Client: The target is a NUDIX domain-containing protein from Streptosporangiales, with this sequence: MTREKSMPQLTFAQKAVIVDRDRILLVRKSAADPHNPGLWELPGGRLKTPMEPLAEQITREVLEETGFHVVPDQIIDLWDWQMPVGREIVRVIAVSRLCRVLGDPGKPCRARDDYLDEQAWHPLGLLGGLDVIPSQKPTMQRLPELIPSLSG

The starting design is a 67-residue minibinder: SKKEEKVLKKFDKLKEKFKKGEIDDDEFLKEAQILFIEFFEVTKDKNEFLDVLESFKEALREKFKKK

Backbone model:
């Protein structure tokens, strides 16, 4: 019946930059993913509701995707992208936050409940050669400069 | 409009508080989300919304780099 509104729908996401020394934890889309097969991304996700407590949202998403409990800290970056949802365009505003693992970064505290294909620690200096989901390339390209500054 | 101007003023105030360290990152993100929703509801021009979004991203990056 009518054209949708010209303004895109707005949604928000938090992504975790989980740091251990000079490495960050990333997750990989499965080979069967219809959009981004085999591509790496930061753990995290879109808010389910607008007023969801932010620290709880990011820690829940990280636990589900990686099996780690983390403590979120400072904002590292902010970016946005558009994605189609049916006939509409949605604009996502995302922030990344520095996160640290509670416990041993070599041992997830429990099995992942919402597993992507794989997870791995990636050296910050090698991110430039990594196959990353397009929507996250801008922030991923900035991380080596951002993280050393923050950790210094 | 007056509604848009009020929200823009709130953005300025929020950015100032964050730069001064008067609010932490959780509070900053919470308030920013509310303000983006509020502005999205009152603006009639998506280009104006995108301009404000870009301005906010620039302010965050400037504050982040200075820290």
């Amino acid at each position: 019946m009518t054209r949708e509104k010209s303004m895109p729908q707005l949604t928000f996401a938090q992504k975790a930059v989980i740091v251990d020394r000079d490495r960050i934890l990333l997750v990989r889309k499965s080979a069967a993913d219809p959009h981004n097969p085999g591509l790496w991304e930061l753990p995290g996700g879109r808010l389910k509701t607008p007023m969801e407590p932010l620290a709880e949202q990011i820690t829940r998403e990280v636990l589900e995707e990686t099996g780690f409990h983390v403590v979120p800290d400072q904002i590292i970056d902010l970016w946005d992208w558009q994605m189609p949802v049916g006939r509409e365009i949605v604009r996502v505003i995302a922030v990344s936050r520095l996160c640290r693992v509670l416990g041993d970064p070599g041992k997830p505290c429990r099995a992942r409940d919402d597993y992507l294909d794989e997870q791995a620690w990636h050296p910050l200096g090698l991110l430039g050669g990594l196959d990353v989901i397009p929507s996250q390339k801008p922030t991923m390209q900035r991380l080596p400069e951002l993280i050393p500054s923050l950790s210094g | 409009s007056k509604k848009e101007e009020k929200v823009l003023k709130k953005f300025d105030k929020l950015k100032e508080k964050f730069k001064k360290g008067e609010i932490d990152d959780d509070e900053f993100l919470k308030e920013a989300q509310i303000l983006f929703i509020e502005f999205f509801e009152v603006t009639k021009d998506k280009n104006e919304f995108l301009d404000v979004l870009e301005s906010f991203k620039e302010a965050l990056r400037e504050k982040f780099k200075k820290k």

How does it sit?

Consultant: Its second and third helices lie across the target's strands. Binder F28, L29, F56, L60 and F64 cover a hydrophobic patch around target I75 and L78, while binder F36, I37, F40, F49 and L53 gather around target L10, F12 and I93. All structures and effects here are computed rather than measured, resting on a model's assessment of the predicted interface.

Client: The first step is F64Y. Binder F64 touches target I75, I76 and L146. What does adding a hydroxyl do?

Consultant: It is expected to hurt. Tyrosine lies against target Q74 and I75, leaving I76 and L146, perhaps because the hydroxyl suits that nonpolar corner poorly.

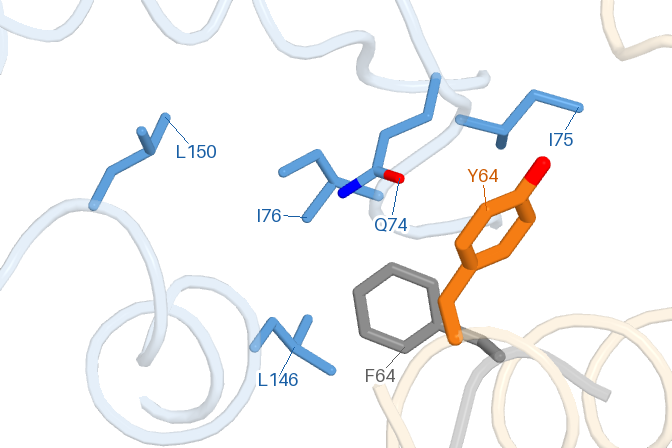
F64Y near target Q74, I75, I76 and L146, with the old side chain gray, the new one orange and target residues blue. Dashes in these pictures mark polar contacts in a single prediction; the text goes by what most predictions agree on, which may be fewer bonds.

Client: What about D25T? The aspartate rests on target Q74 and I75 and hydrogen-bonds to the I75 backbone.

Consultant: This replacement is predicted to be severely damaging. No reliable binding arrangement emerges, so the cause is uncertain, but branched threonine may be unable to reproduce that backbone bond.

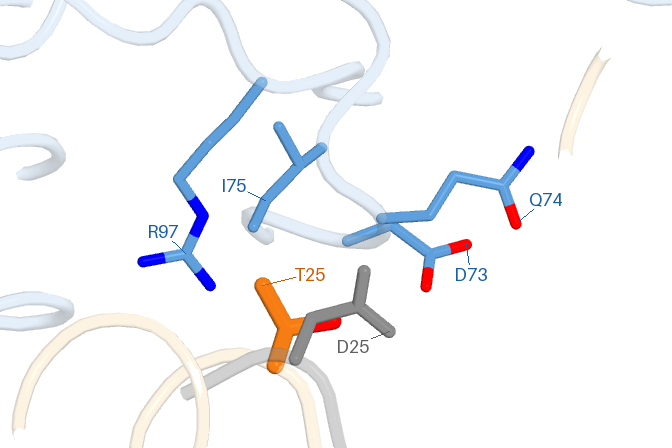
D25T beside target D73, Q74, I75 and R97.

Client: And F49L+R61W? F49 contacts target L10, R91 and I93, while R61 sits near the similarly charged target R142.

Consultant: Together they are expected to hurt badly, and the binder cannot be placed with confidence. Lost aromatic packing or tryptophan's bulk could be responsible.

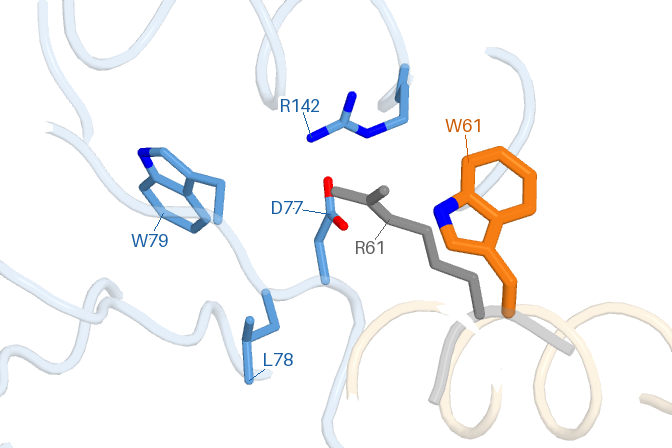
R61W, overlaid on the earlier design's pose, near target D77, L78, W79 and R142.

Client: How does D26R+F64Y fare? D26 forms a salt bridge with target R97, and F64 touches target I75, I76 and L146.

Consultant: The pair is predicted to be highly damaging, with no dependable pose. F64Y alone costs less, suggesting that an arginine facing target R97 adds harm by turning attraction into repulsion.

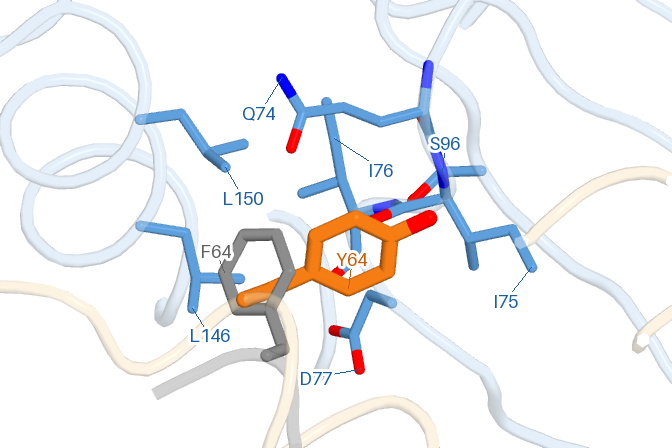
F64Y, overlaid on the earlier design's pose, near target Q74, I75, I76 and L146.

Client: Suppose that same phenylalanine, against target I75, I76 and L146, becomes leucine: F64L.

Consultant: That is expected to help, and F64L enters the parent sequence, the best design so far, on which each step builds. Leucine keeps the contact with target I76, and binder K57 now reaches target W79. A smaller nonpolar side chain may let the helix settle better.

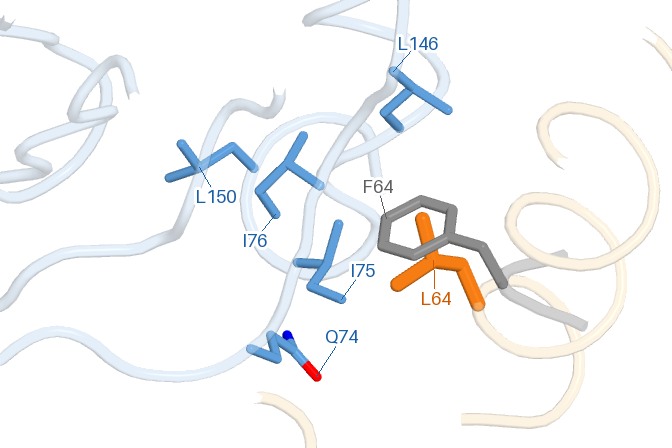
F64L among target I75, I76, L146 and L150.

Client: Binder K30 only grazes target M51 and L54. What does K30Q do?

Consultant: It is predicted to be tolerated, without gain, so K30 stays. Glutamine settles against target L54, a contact that seems to add little by itself.

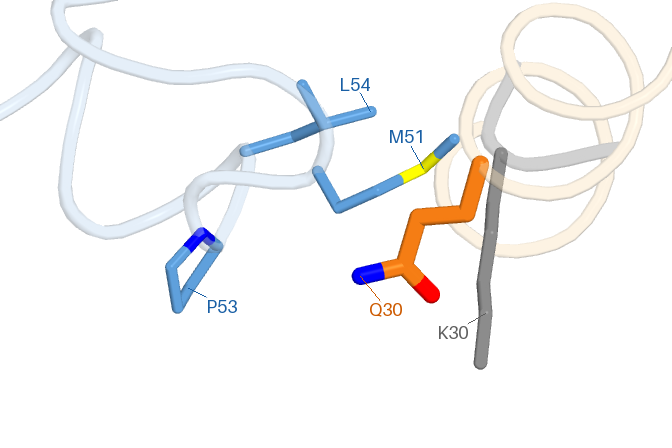
K30Q near target M51, P53 and L54.

Client: Next is L50Q+R61Y. L50 hardly reaches target D80 and R91. R61 now forms a salt bridge with target D77 and lies against target R142 and L146.

Consultant: This step is predicted to be advantageous, and both replacements are kept. Q50 hydrogen-bonds to target D80. Y61 hydrogen-bonds to target D77 and R142 while still touching L146. The new bonds and the removal of a positive charge beside target R142 could both contribute.

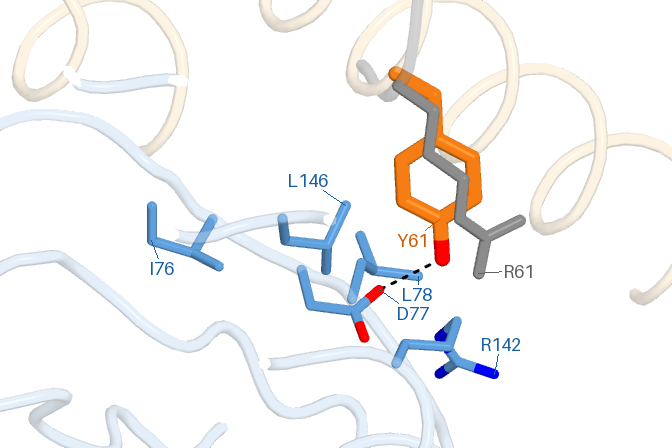
R61Y beside target D77, R142 and L146.

Client: What of D25L+F40W? D25 bonds to the backbone of target I75, and F40 covers target P8, Q9 and L10.

Consultant: These are expected to hurt greatly, leaving the binder's placement uncertain. Leucine's side chain cannot make the backbone bond, which fits the D25T result, although the larger tryptophan may share the blame.

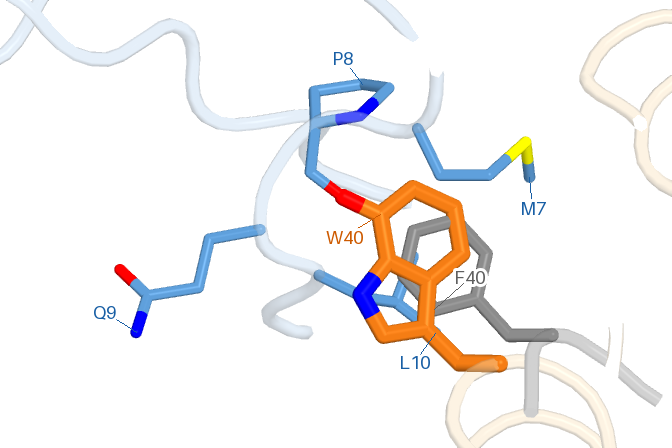
F40W near target M7, P8, Q9 and L10.

Client: Consider K57R+L60I. At this point K57 touches target L78 near R142, and L60 contacts target I75 and D77.

Consultant: The combination is expected to help, and both join the parent sequence. R57 forms a salt bridge with target D77 and bonds to the L78 backbone, though it remains near R142. I60 spans target I75, I76 and L78. Binder Y61 switches from target D77 and R142 to E145. Arginine's extra hydrogen-bond donors and isoleucine's fit are plausible causes that this step cannot separate.

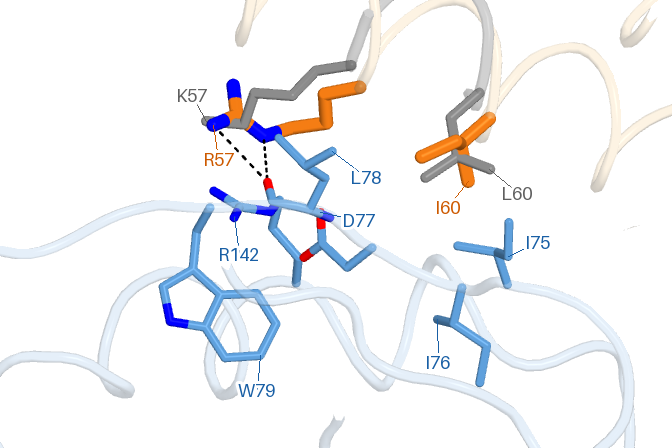
K57R+L60I against target I75, I76, D77, L78 and R142.

Client: What happens with L29A+F40V? L29 nestles among target L54, I75, V95 and R97, and F40 still covers target P8, Q9 and L10.

Consultant: Shrinking both is predicted to be tolerated, but neither is adopted. A29 makes only glancing contacts, and V40 keeps just target L10. New packing by binder K30 on target L54, and by binder F56 and R57 on target L78, may compensate.

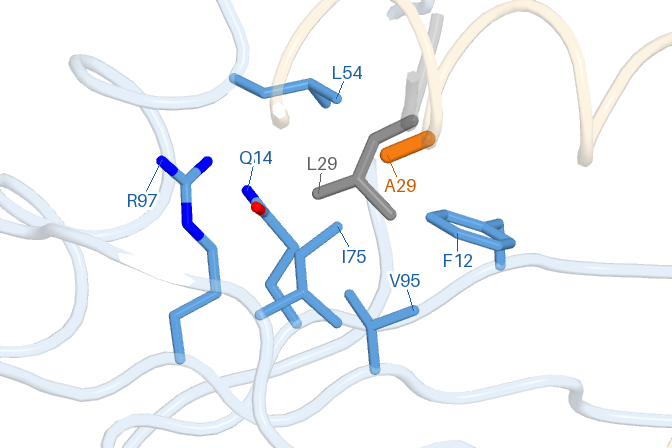
L29A amid target F12, L54, I75, V95 and R97.

Client: And F40V alone, removing the ring from target P8, Q9 and L10?

Consultant: It is expected neither to help nor to hurt, and F40 stays. Valine again holds target L10, suggesting that the contacts with P8 and Q9 are dispensable.

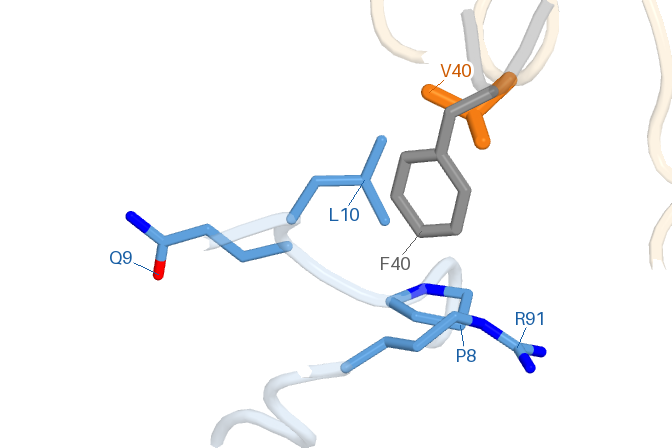
F40V beside target P8, Q9, L10 and R91.

Client: How about D26Y, at the aspartate paired with target R97?

Consultant: That is predicted to be damaging. Tyrosine reaches target L54, but the R97 salt bridge disappears, as does the one between binder R57 and target D77. Taken with the step containing D26R, this suggests that the negative charge matters here.

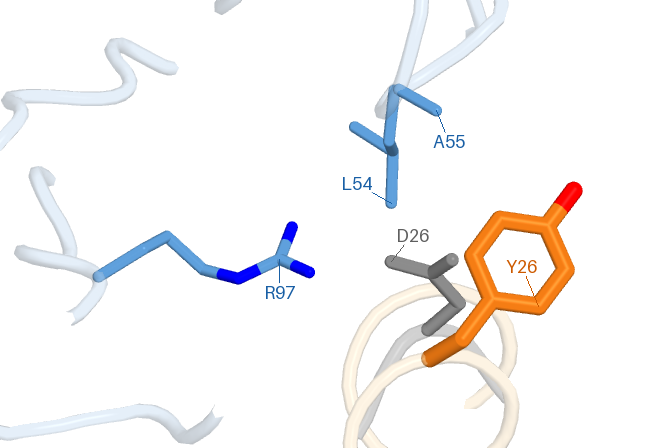
D26Y near target L54, A55 and R97.

Client: Take K30Q+K46E. K30 now touches target M51, while K46 only brushes target R91.

Consultant: The pair is predicted to be advantageous, and both are carried forward. Q30 rests on target L54, and E46 forms a salt bridge with target R91 despite the nearby negative D80. Target D77 loses its bridge to binder R57 but regains binder Y61. Since K30Q was neutral on an earlier parent sequence, the charge reversal is the likelier cause, though it is not tested alone.

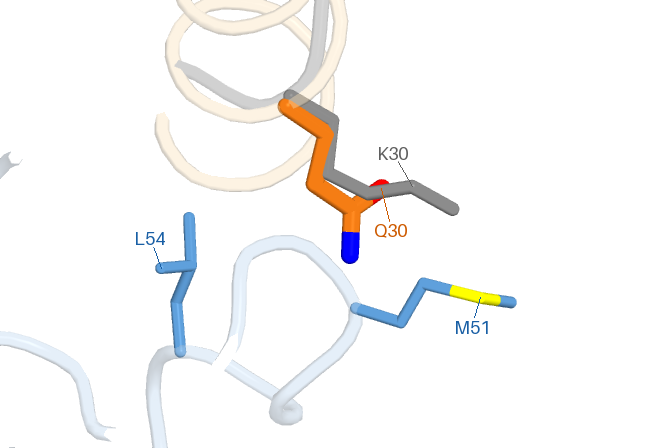
K30Q beside target M51 and L54.

Client: What about Q33M+K67Q? Q33 lies on target F12, and K67, at the binder's tail, scarcely meets target Q74.

Consultant: They are predicted to be tolerated, leaving the parent sequence unchanged. M33 adds contacts with target L47 and P50, and Q67 hydrogen-bonds to target Q74. The contacts do not explain the lack of gain.

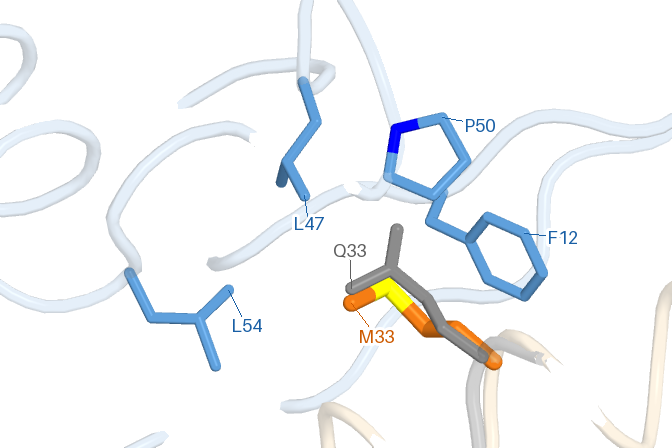
Q33M near target F12, L47, P50 and L54.

Client: And F18Y+F36Q? F18, in the first helix, skims target I75, and F36 sits on target F12 and I93.

Consultant: Little change is expected, and neither is kept. Y18 remains peripheral, while Q36 touches the same target residues as the phenylalanine, so an aromatic ring seems unnecessary there.

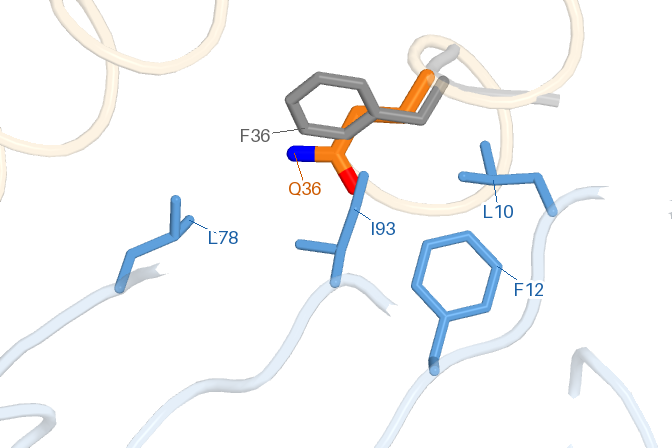
F36Q among target L10, F12, L78 and I93.

Client: What does Q33M do alone, replacing the glutamine on target F12?

Consultant: It is predicted to be tolerated, with no advantage, so Q33 stays. Methionine extends to target L47, P50 and L54, and binder I37 also reaches target P50. Extra packing on this edge apparently earns little.

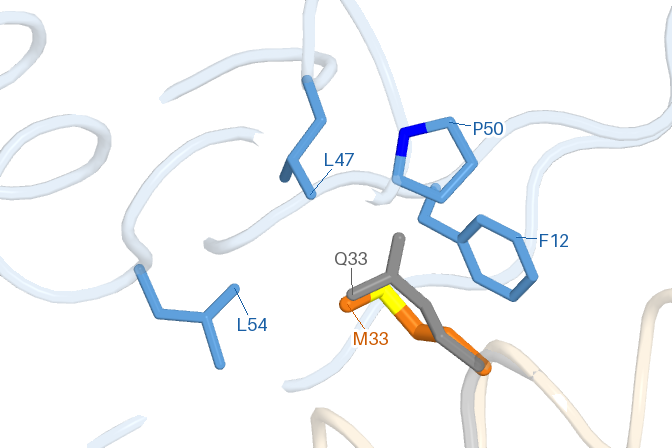
Q33M alone, beside target F12, L47, P50 and L54.

Client: Which design comes out best?

Consultant: The one carrying K30Q+K46E+L50Q+K57R+L60I+R61Y+F64L. Together these are expected to help greatly relative to the start, and the interface is predicted with confidence: SKKEEKVLKKFDKLKEKFKKGEIDDDEFLQEAQILFIEFFEVTKDENEFQDVLESFREAIYEKLKKK

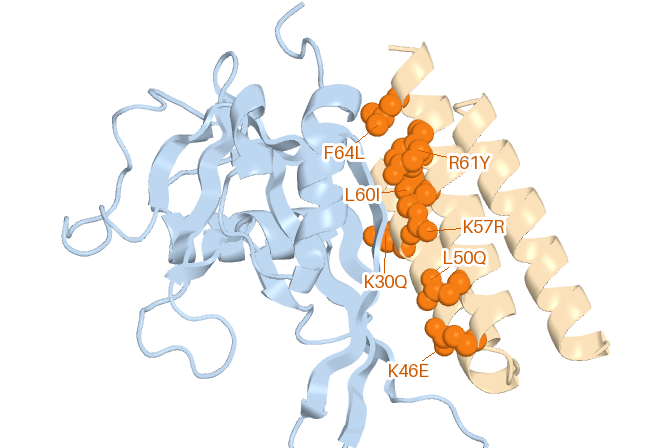
The final complex, with the target pale blue, the binder pale orange and side chains that differ from the start as orange spheres.

Client: So what does this target want from a binder?

Consultant: The predictions favor keeping two aspartates on the second helix: D25 at the backbone of target I75, and D26 opposite target R97. On the third helix they favor aliphatic side chains, L64 on target I76 and I60 across target I75, I76 and L78. Alongside these come polar partners: E46 for target R91, Q50 for target D80, R57 for the target L78 backbone, and Y61 for target D77 and R142. Of the adopted replacements, only F64L shows a benefit alone, and the rest are supported as pairs.

The binder's packing at positions 29, 33, 36 and 40 looks more forgiving, accepting some smaller or chemically different side chains without improvement. The predictions argue against replacing either aspartate or putting tyrosine at 64. Tryptophan at 40 or 61 and leucine at 49 also deserve caution, although each appears only within a damaging pair.